# Side-chain changes in a minibinder against a dockerin domain protein

The target is a dockerin type I domain-containing protein from *Paenibacillus aceris*.

Target sequence: MSPGKLRILGVHFGDKQARPNGPLFSIGLTAKASVQSGVGMASVSALTVANKEGTEQQLQGGSYAVQIGSGDKMQLNALIAEAQGVISTAVEGSHVGEYPAGSKAILQAAIDKALQAANDPTIGQDLINQAIAELSAKLQAFRNAVITSIVGDFTNDGKTSVGDLALMVKAYGKTQADTDWNDWKKFDLNNDHVIDIVDLSMLARLIMNDDL

Starting binder: MLYFYLVERRSGRARLYRRRDGRLRLLGRFRTEQEARDALADRLLEYDDRKAAVAEAYDRRRGETTLRIRIYDDND

This is the structural model for those sequences.
């Protein structure tokens, strides 16, 4: 008898009919403790059935990939730790260097999903790689959401204030027809090619809302 | 209450006023709109620490436009 081969013989006696369809056998497999994680193959190579007259029929065998242990989680675990570190130091708010409200909840949901994959003791490498890609994308989206500028912050001090209104007042009345328009067009908040009371009113509203 | 009024004529001449606690004061007369707008900007910079403002524009009479800026105290 060859190592790693199992021969199963099933016999039906008497006049009772066998089940017409469905599983014939289940084989339980337990990996030895010394077996490394990876993909094993189990195959059925000789499947013969016979009727009550002894007429034989060859059935098609099959091969099955069997995941032994889990795939390599080292990169996934490192990425989870990185994302956990990033989220723990991030502050939600409206200032430069802060993150929009709800950003941490989105990243935390991605971390939790990645943890489900990391805690699955029989997860295959393909799903581990997918979890890495998904968490990596969510972490990058979180980093890209950091506030690097504030609408109406023409002084670049991380807030919108009356000082920014003062700068816009200098541009009041400028239009696209002015030859120096490129110097002033940043104050055109509604992109109508004129700096007028609409822009001043929009900026005044932003000043009011800066502490959100 | 603190207001600034920039009154501009079609000629380009302008006047800048401040109203504070009901008292109106002429801050300057200007030959050009740009000089007046620069002067208004300089006055507004003194209140950079304020958290609220409102800007309005209207015609007071034919040939004159007024830009009014109200600056709020922190506790308004």
């Amino acid at each position: 008898m060859s190592p790693g081969k199992l021969r199963i013989l099933g016999v039906h006696f008497g006049d009772k009919q066998a089940r017409p369809n469905g599983p014939l056998f289940s084989i339980g497999l337990t990996a030895k403790a010394s077996v490394q994680s990876g993909v094993g193959m189990a195959s059925v190579s000789a499947l013969t059935v016979a009727n009550k007259e002894g007429t034989e029929q060859q059935l098609q065998g099959g091969s099955y990939a069997v995941q032994i242990g889990s795939g390599d989680k080292m990169q996934l675990n490192a990425l989870i730790a990185e994302a956990q570190g990033v989220i723990s130091t991030a502050v939600e708010g409206s200032h430069v260097g802060e993150y929009p409200a709800g950003s941490k909840a989105i990243l935390q949901a991605a971390i939790d999903k990645a943890l489900q994959a990391a805690n699955d003791p029989t997860i295959g490498q393909d799903l581990i790689n997918q979890a890495i890609a998904e968490l990596s994308a969510k972490l990058q989206a979180f980093r890209n959401a950091v506030i690097t500028s504030i609408v109406g912050d023409f002084t670049n001090d991380g807030k919108t204030s009356v000082g920014d209104l003062a700068l816009m007042v200098k541009a009041y009345g400028k239009t696209q027809a002015d030859t120096d328009w490129n110097d002033w067009k940043k104050f055109d908040l509604n992109n109508d090619h004129v700096i007028d009371i609409v822009d001043l009113s929009m900026l005044a509203r932003l000043i009011m809302n800066d502490d959100l | 209450m603190l207001y600034f009024y920039l009154v501009e004529r079609r000629s380009g001449r302008a006047r800048l006023y401040r109203r504070r606690d009901g008292r109106l004061r002429l801050l300057g007369r200007f030959r050009t709109e740009q000089e007046a707008r620069d002067a208004l900007a300089d006055r507004l910079l003194e209140y950079d620490d304020r958290k609220a403002a409102v800007a309005e524009a209207y015609d007071r009479r034919r040939g004159e436009t007024t830009l009014r800026i109200r600056i709020y105290d922190d506790n308004d």

All structures and shifts in binding described here are computed predictions, unconfirmed by experiment.

## The binder's helix and neighboring strands

The first mutant combines R37A and A41P in the binder's helix. Arg37 lies against target Val169 and Tyr172, hydrogen-bonding to the latter's backbone, while Ala41 meets target Ala166 and Lys170. Predicted affinity falls sharply, and the starting design remains the current lead. The complex cannot be modelled reliably. Alanine lacks arginine's reach and proline tends to break helices, so either could be responsible.

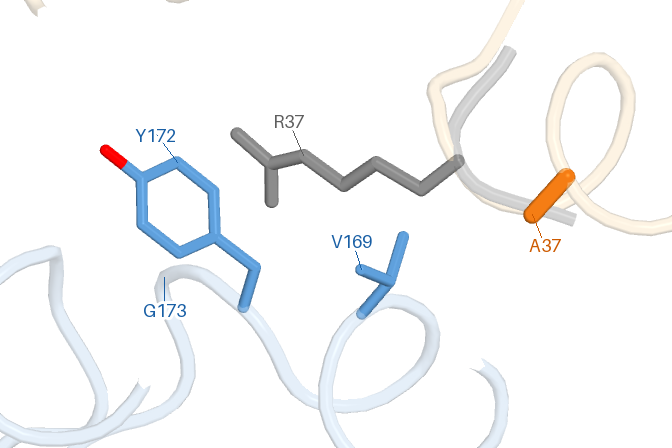
R37A overlaid on the earlier pose near target Val169, Tyr172 and Gly173, with the old side chain gray, the new orange and the target blue. Here and below, any dashes link polar atoms that lie close in one sampled model; the discussion ignores those that don't recur across predictions.

D38E alters a helix residue that grazes target Lys170, and L67T a strand residue resting on target Tyr172 and Leu200. The pair is expected to hurt badly. No dependable binding mode emerges, though a short, polar threonine would plausibly cover that hydrophobic patch poorly.

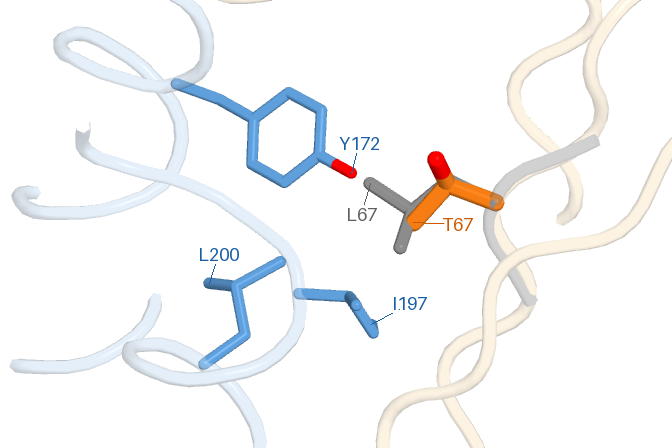
L67T beside target Tyr172, Ile197 and Leu200.

Next come L40I and R50L. Leu40 contacts target Val169, and Arg50, in a loop, skims target Val162 and Ile207. This mutant is predicted to be strongly deleterious. Its placement is uncertain, so contacts cannot tell us which change matters.

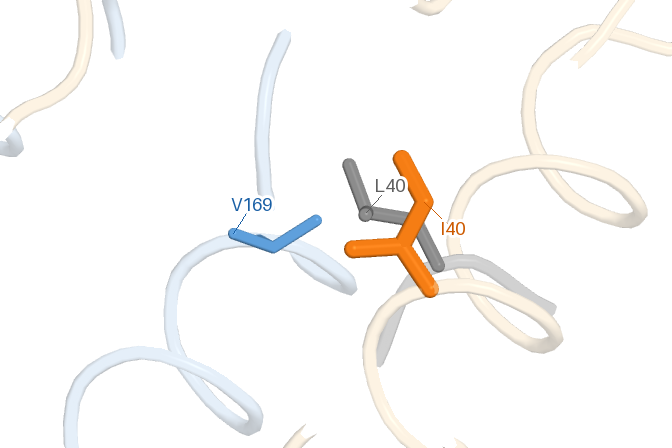
L40I beside target Val169.

L44F alone replaces a helix leucine that sits against target Ala166. It is predicted to impair binding severely. There is no trustworthy pose, but the helices probably approach too closely here to admit a rigid ring.

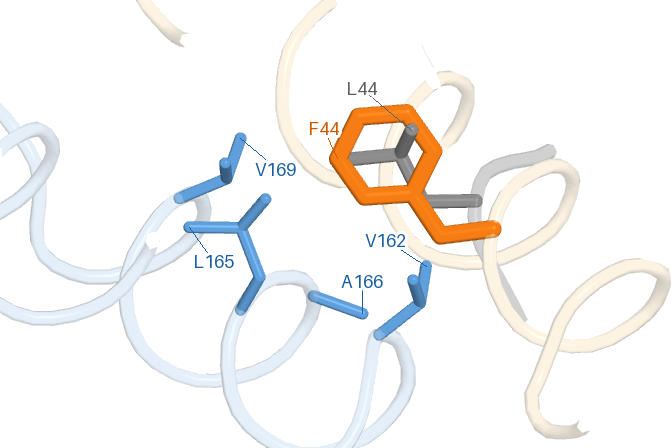
L44F among target Val162, Leu165, Ala166 and Val169.

L40R revisits the leucine on target Val169, while V54F replaces a strand valine lightly touching target Ala204. Predicted affinity falls steeply. The binder again finds no convincing position; a charge against hydrophobic surface or crowding by phenylalanine could each explain it.

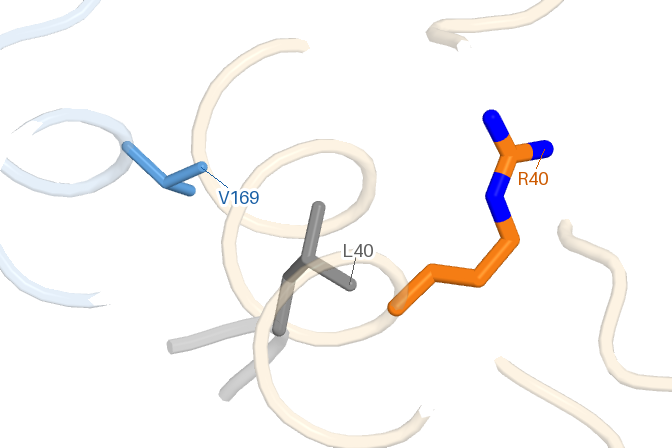
L40R overlaid on the earlier pose beside target Val169.

## The helix ends and the adjoining loop

Q34R and K51R change a glutamine hydrogen-bonded to the backbone of target Lys170 and a loop lysine brushing target Ile207 and Met208. Together they are predicted to be neutral, so the starting design stays. Arg51 settles against Ile207 and Met208 and bonds to the latter's backbone, but Arg34 has no lasting contact. With other contacts also shifting, gains and losses may cancel.

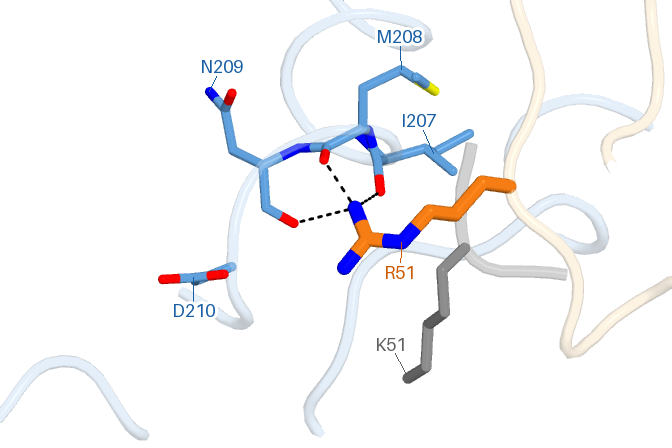
K51R near target Ile207, Met208, Asn209 and Asp210.

The following mutant carries E33A and R37K. Glu33 has no regular target partner, whereas Arg37 engages target Val169 and Tyr172. The pair is expected to help and becomes the current lead. Lys37 keeps arginine's contacts, including the hydrogen bond to the Tyr172 backbone, and Ala33 stays free. Lysine's hydrocarbon stem and donor tip seem to suit the site, and alanine favors helices, but the contacts do not explain the gain.

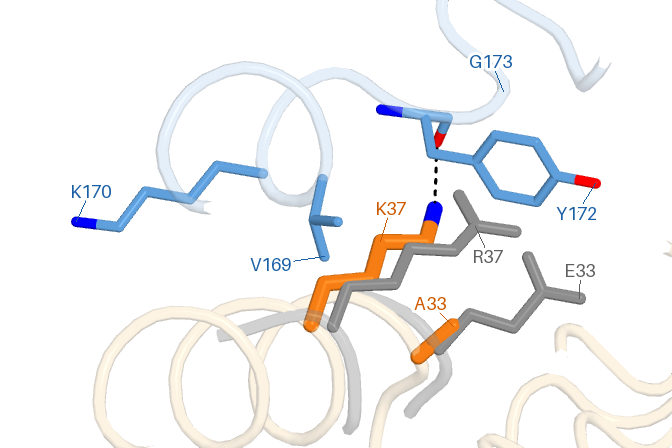
R37K and E33A, with target Val169, Lys170, Tyr172 and Gly173.

D48E comes with A52M. The loop's Asp48 hydrogen-bonds to target Ser161 and the Gly163 backbone, close to the like-charged Asp157, while the binder's Ala52 touches target Met208. The mutant is predicted to impair binding and is dropped. Glu48 makes only a backbone hydrogen bond with Ser161, and Met52 merely skims the surface. Glutamate is probably too long for aspartate's bonding geometry, although methionine may contribute.

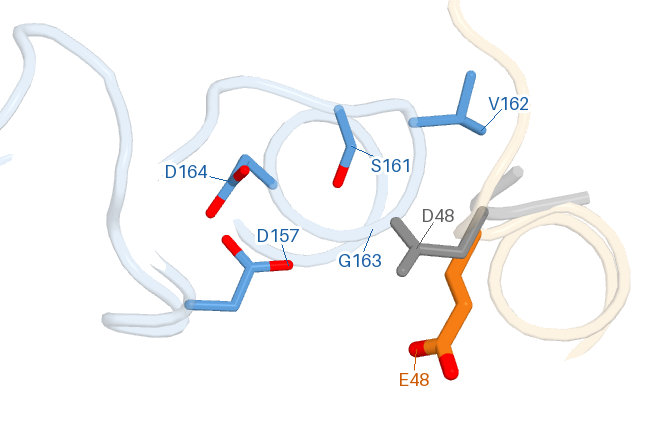
D48E near target Asp157, Ser161, Val162, Gly163 and Asp164.

## Outlying positions and the contact face

R19E and R43Q replace a strand arginine and a helix arginine, neither in sustained contact with the target. Predicted affinity rises, and both changes join the current lead. The new residues also stay clear, and the binder's Leu45 loses touch with target Gly163. An effect on folding or long-range electrostatics is possible, but the contacts offer no explanation.

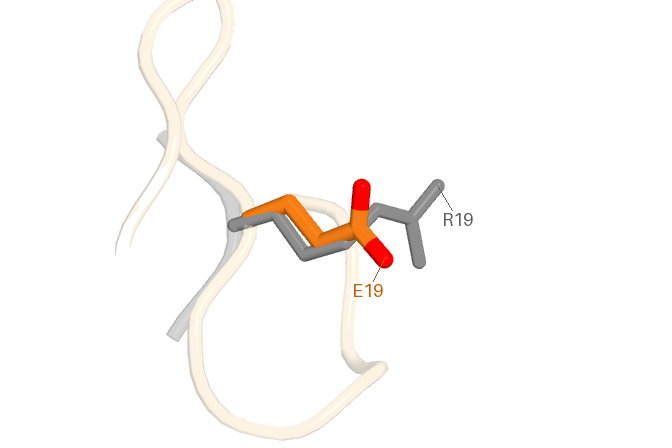
R19E, with no target residue close enough to draw.

D48T and K51L both fall in the loop. In the current lead, Asp48 bonds to target Ser161 and Gly163, and Lys51 forms a salt bridge with target Asp211. The combination is predicted to be highly deleterious. Thr48 still touches Gly163 and Leu51 still touches Asp211, but the hydrogen bonds and salt bridge vanish, as does the contact of binder Lys37 with target Val169. Simple packing apparently cannot replace these polar interactions.

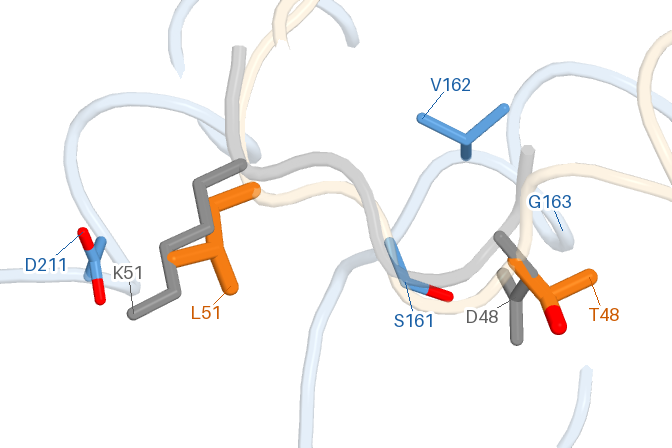
D48T and K51L with target Ser161, Val162, Gly163 and Asp211.

Y47R replaces a tyrosine glancing off target Val162, and L67F the leucine on target Tyr172 and Leu200. This is expected to hurt considerably. Arg47 remains marginal, while Phe67 keeps Leu200 but trades Tyr172 for target Val169 and Ile197. The binder's Ala55 loses its hold on target Leu200 and Ser201, suggesting that the larger ring may displace the neighboring strand.

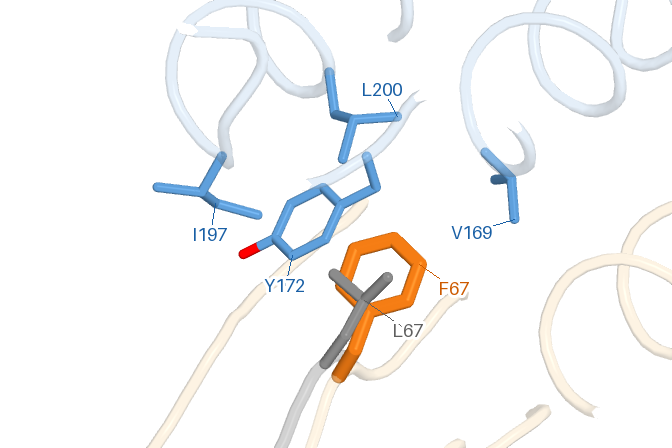
L67F among target Val169, Tyr172, Ile197 and Leu200.

R31D reverses the charge of a loop residue that makes no persistent target contact. Predicted affinity falls, and the arginine stays. Asp31 is equally detached, so the cause is unclear, but making the binder more negative is evidently no general recipe.

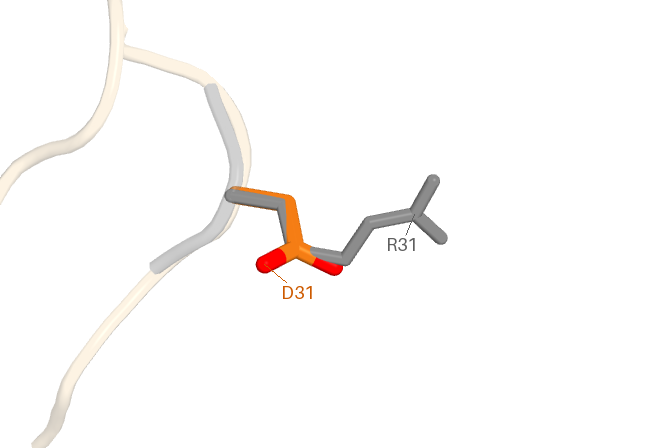
R31D, with no target residue within drawing range.

L40I returns, now with D48N. Leu40 leans on target Val169, and Asp48 bonds to target Ser161 and Gly163. The result is predicted to be neutral, and neither change is kept. Ile40 only grazes Val169, while Asn48 preserves the hydrogen bonds, suggesting that shape matters more than charge there. The tolerance of isoleucine also casts suspicion on R50L in the earlier pairing, though the background differs.

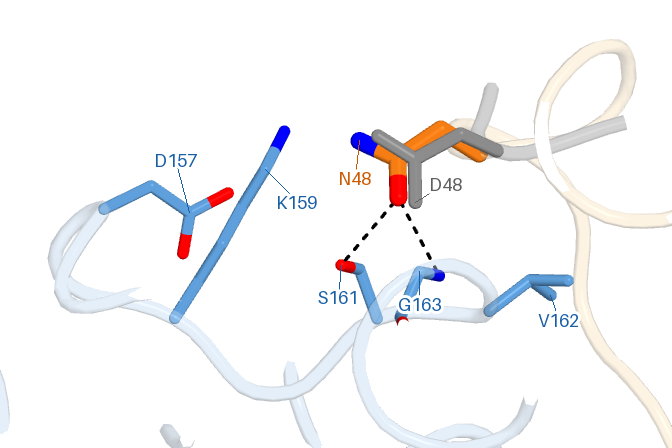
D48N near target Asp157, Lys159, Ser161, Val162 and Gly163.

## The surface around target Tyr172 and Leu200

K37R and L67Y change residues that both contact target Tyr172; Lys37 also meets target Val169, and Leu67 target Leu200. The mutant is predicted to impair binding greatly. Tyr67 hydrogen-bonds to Tyr172 but leaves Leu200, Arg37 lacks the bond to the Tyr172 backbone, and binder Ala55 and Ala57 lose their contacts. Since arginine made that bond in the starting design, the bulky tyrosine is the likelier cause.

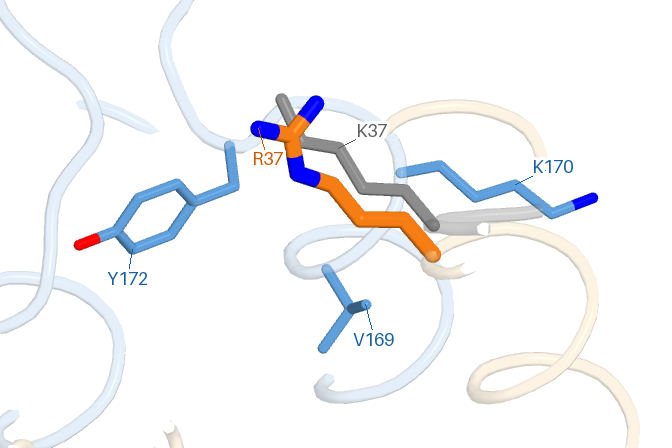
K37R beside target Val169, Lys170 and Tyr172.

A55S adds a hydroxyl to a strand alanine that rests on target Leu200 and bonds through its backbone to target Ser201. The change is predicted to be beneficial and is kept. Ser55 itself only brushes target Ile197, and binder Ala57 and Ile71 lose contacts. Meanwhile Lys51 gives up packing against target Asp211 to lie on Met208 and bond to the backbones of Ile207 and Asp210. The benefit may therefore be indirect, through a reseating of strand and loop.

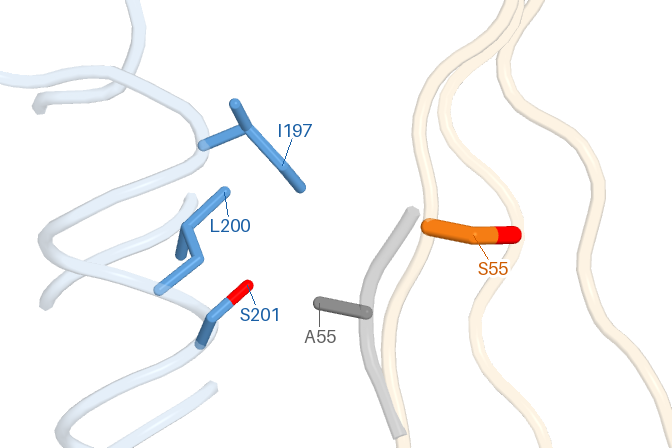
A55S near target Ile197, Leu200 and Ser201.

## The whole interface

The best design carries R19E, E33A, R37K, R43Q and A55S, which together are predicted to improve binding greatly over the start.

Final binder: MLYFYLVERRSGRARLYRERDGRLRLLGRFRTAQEAKDALADQLLEYDDRKAAVSEAYDRRRGETTLRIRIYDDND

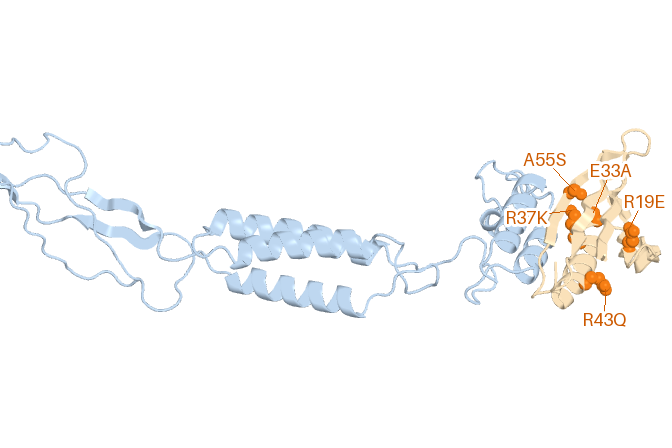
The final complex, with the target pale blue, the binder pale orange and changed side chains as orange spheres.

The predictions favor compact hydrophobic side chains against this target's helices. The binder's Leu40, Ala41, Leu44 and Leu45 cover target Val162, Ala166 and Val169. From the binder's strands, Val54 spans the surface around target Leu165, Ile197 and Ala204, while Leu67 bridges target Tyr172 and Leu200.

Around that core, they favor well-placed polar groups: a long donor such as lysine at 37 for the target's Tyr172 backbone, aspartate or asparagine at 48 for target Ser161 and Gly163, and a long basic residue at 51 near target Ile207 and Met208. Serine is preferred to alanine at 55.

They disfavor phenylalanine at 44 and aspartate at 31. With less certainty, because these changes came in pairs, they also argue against proline in the helix, charge at 40, glutamate or threonine at 48, rings at 54 or 67, and threonine at 67.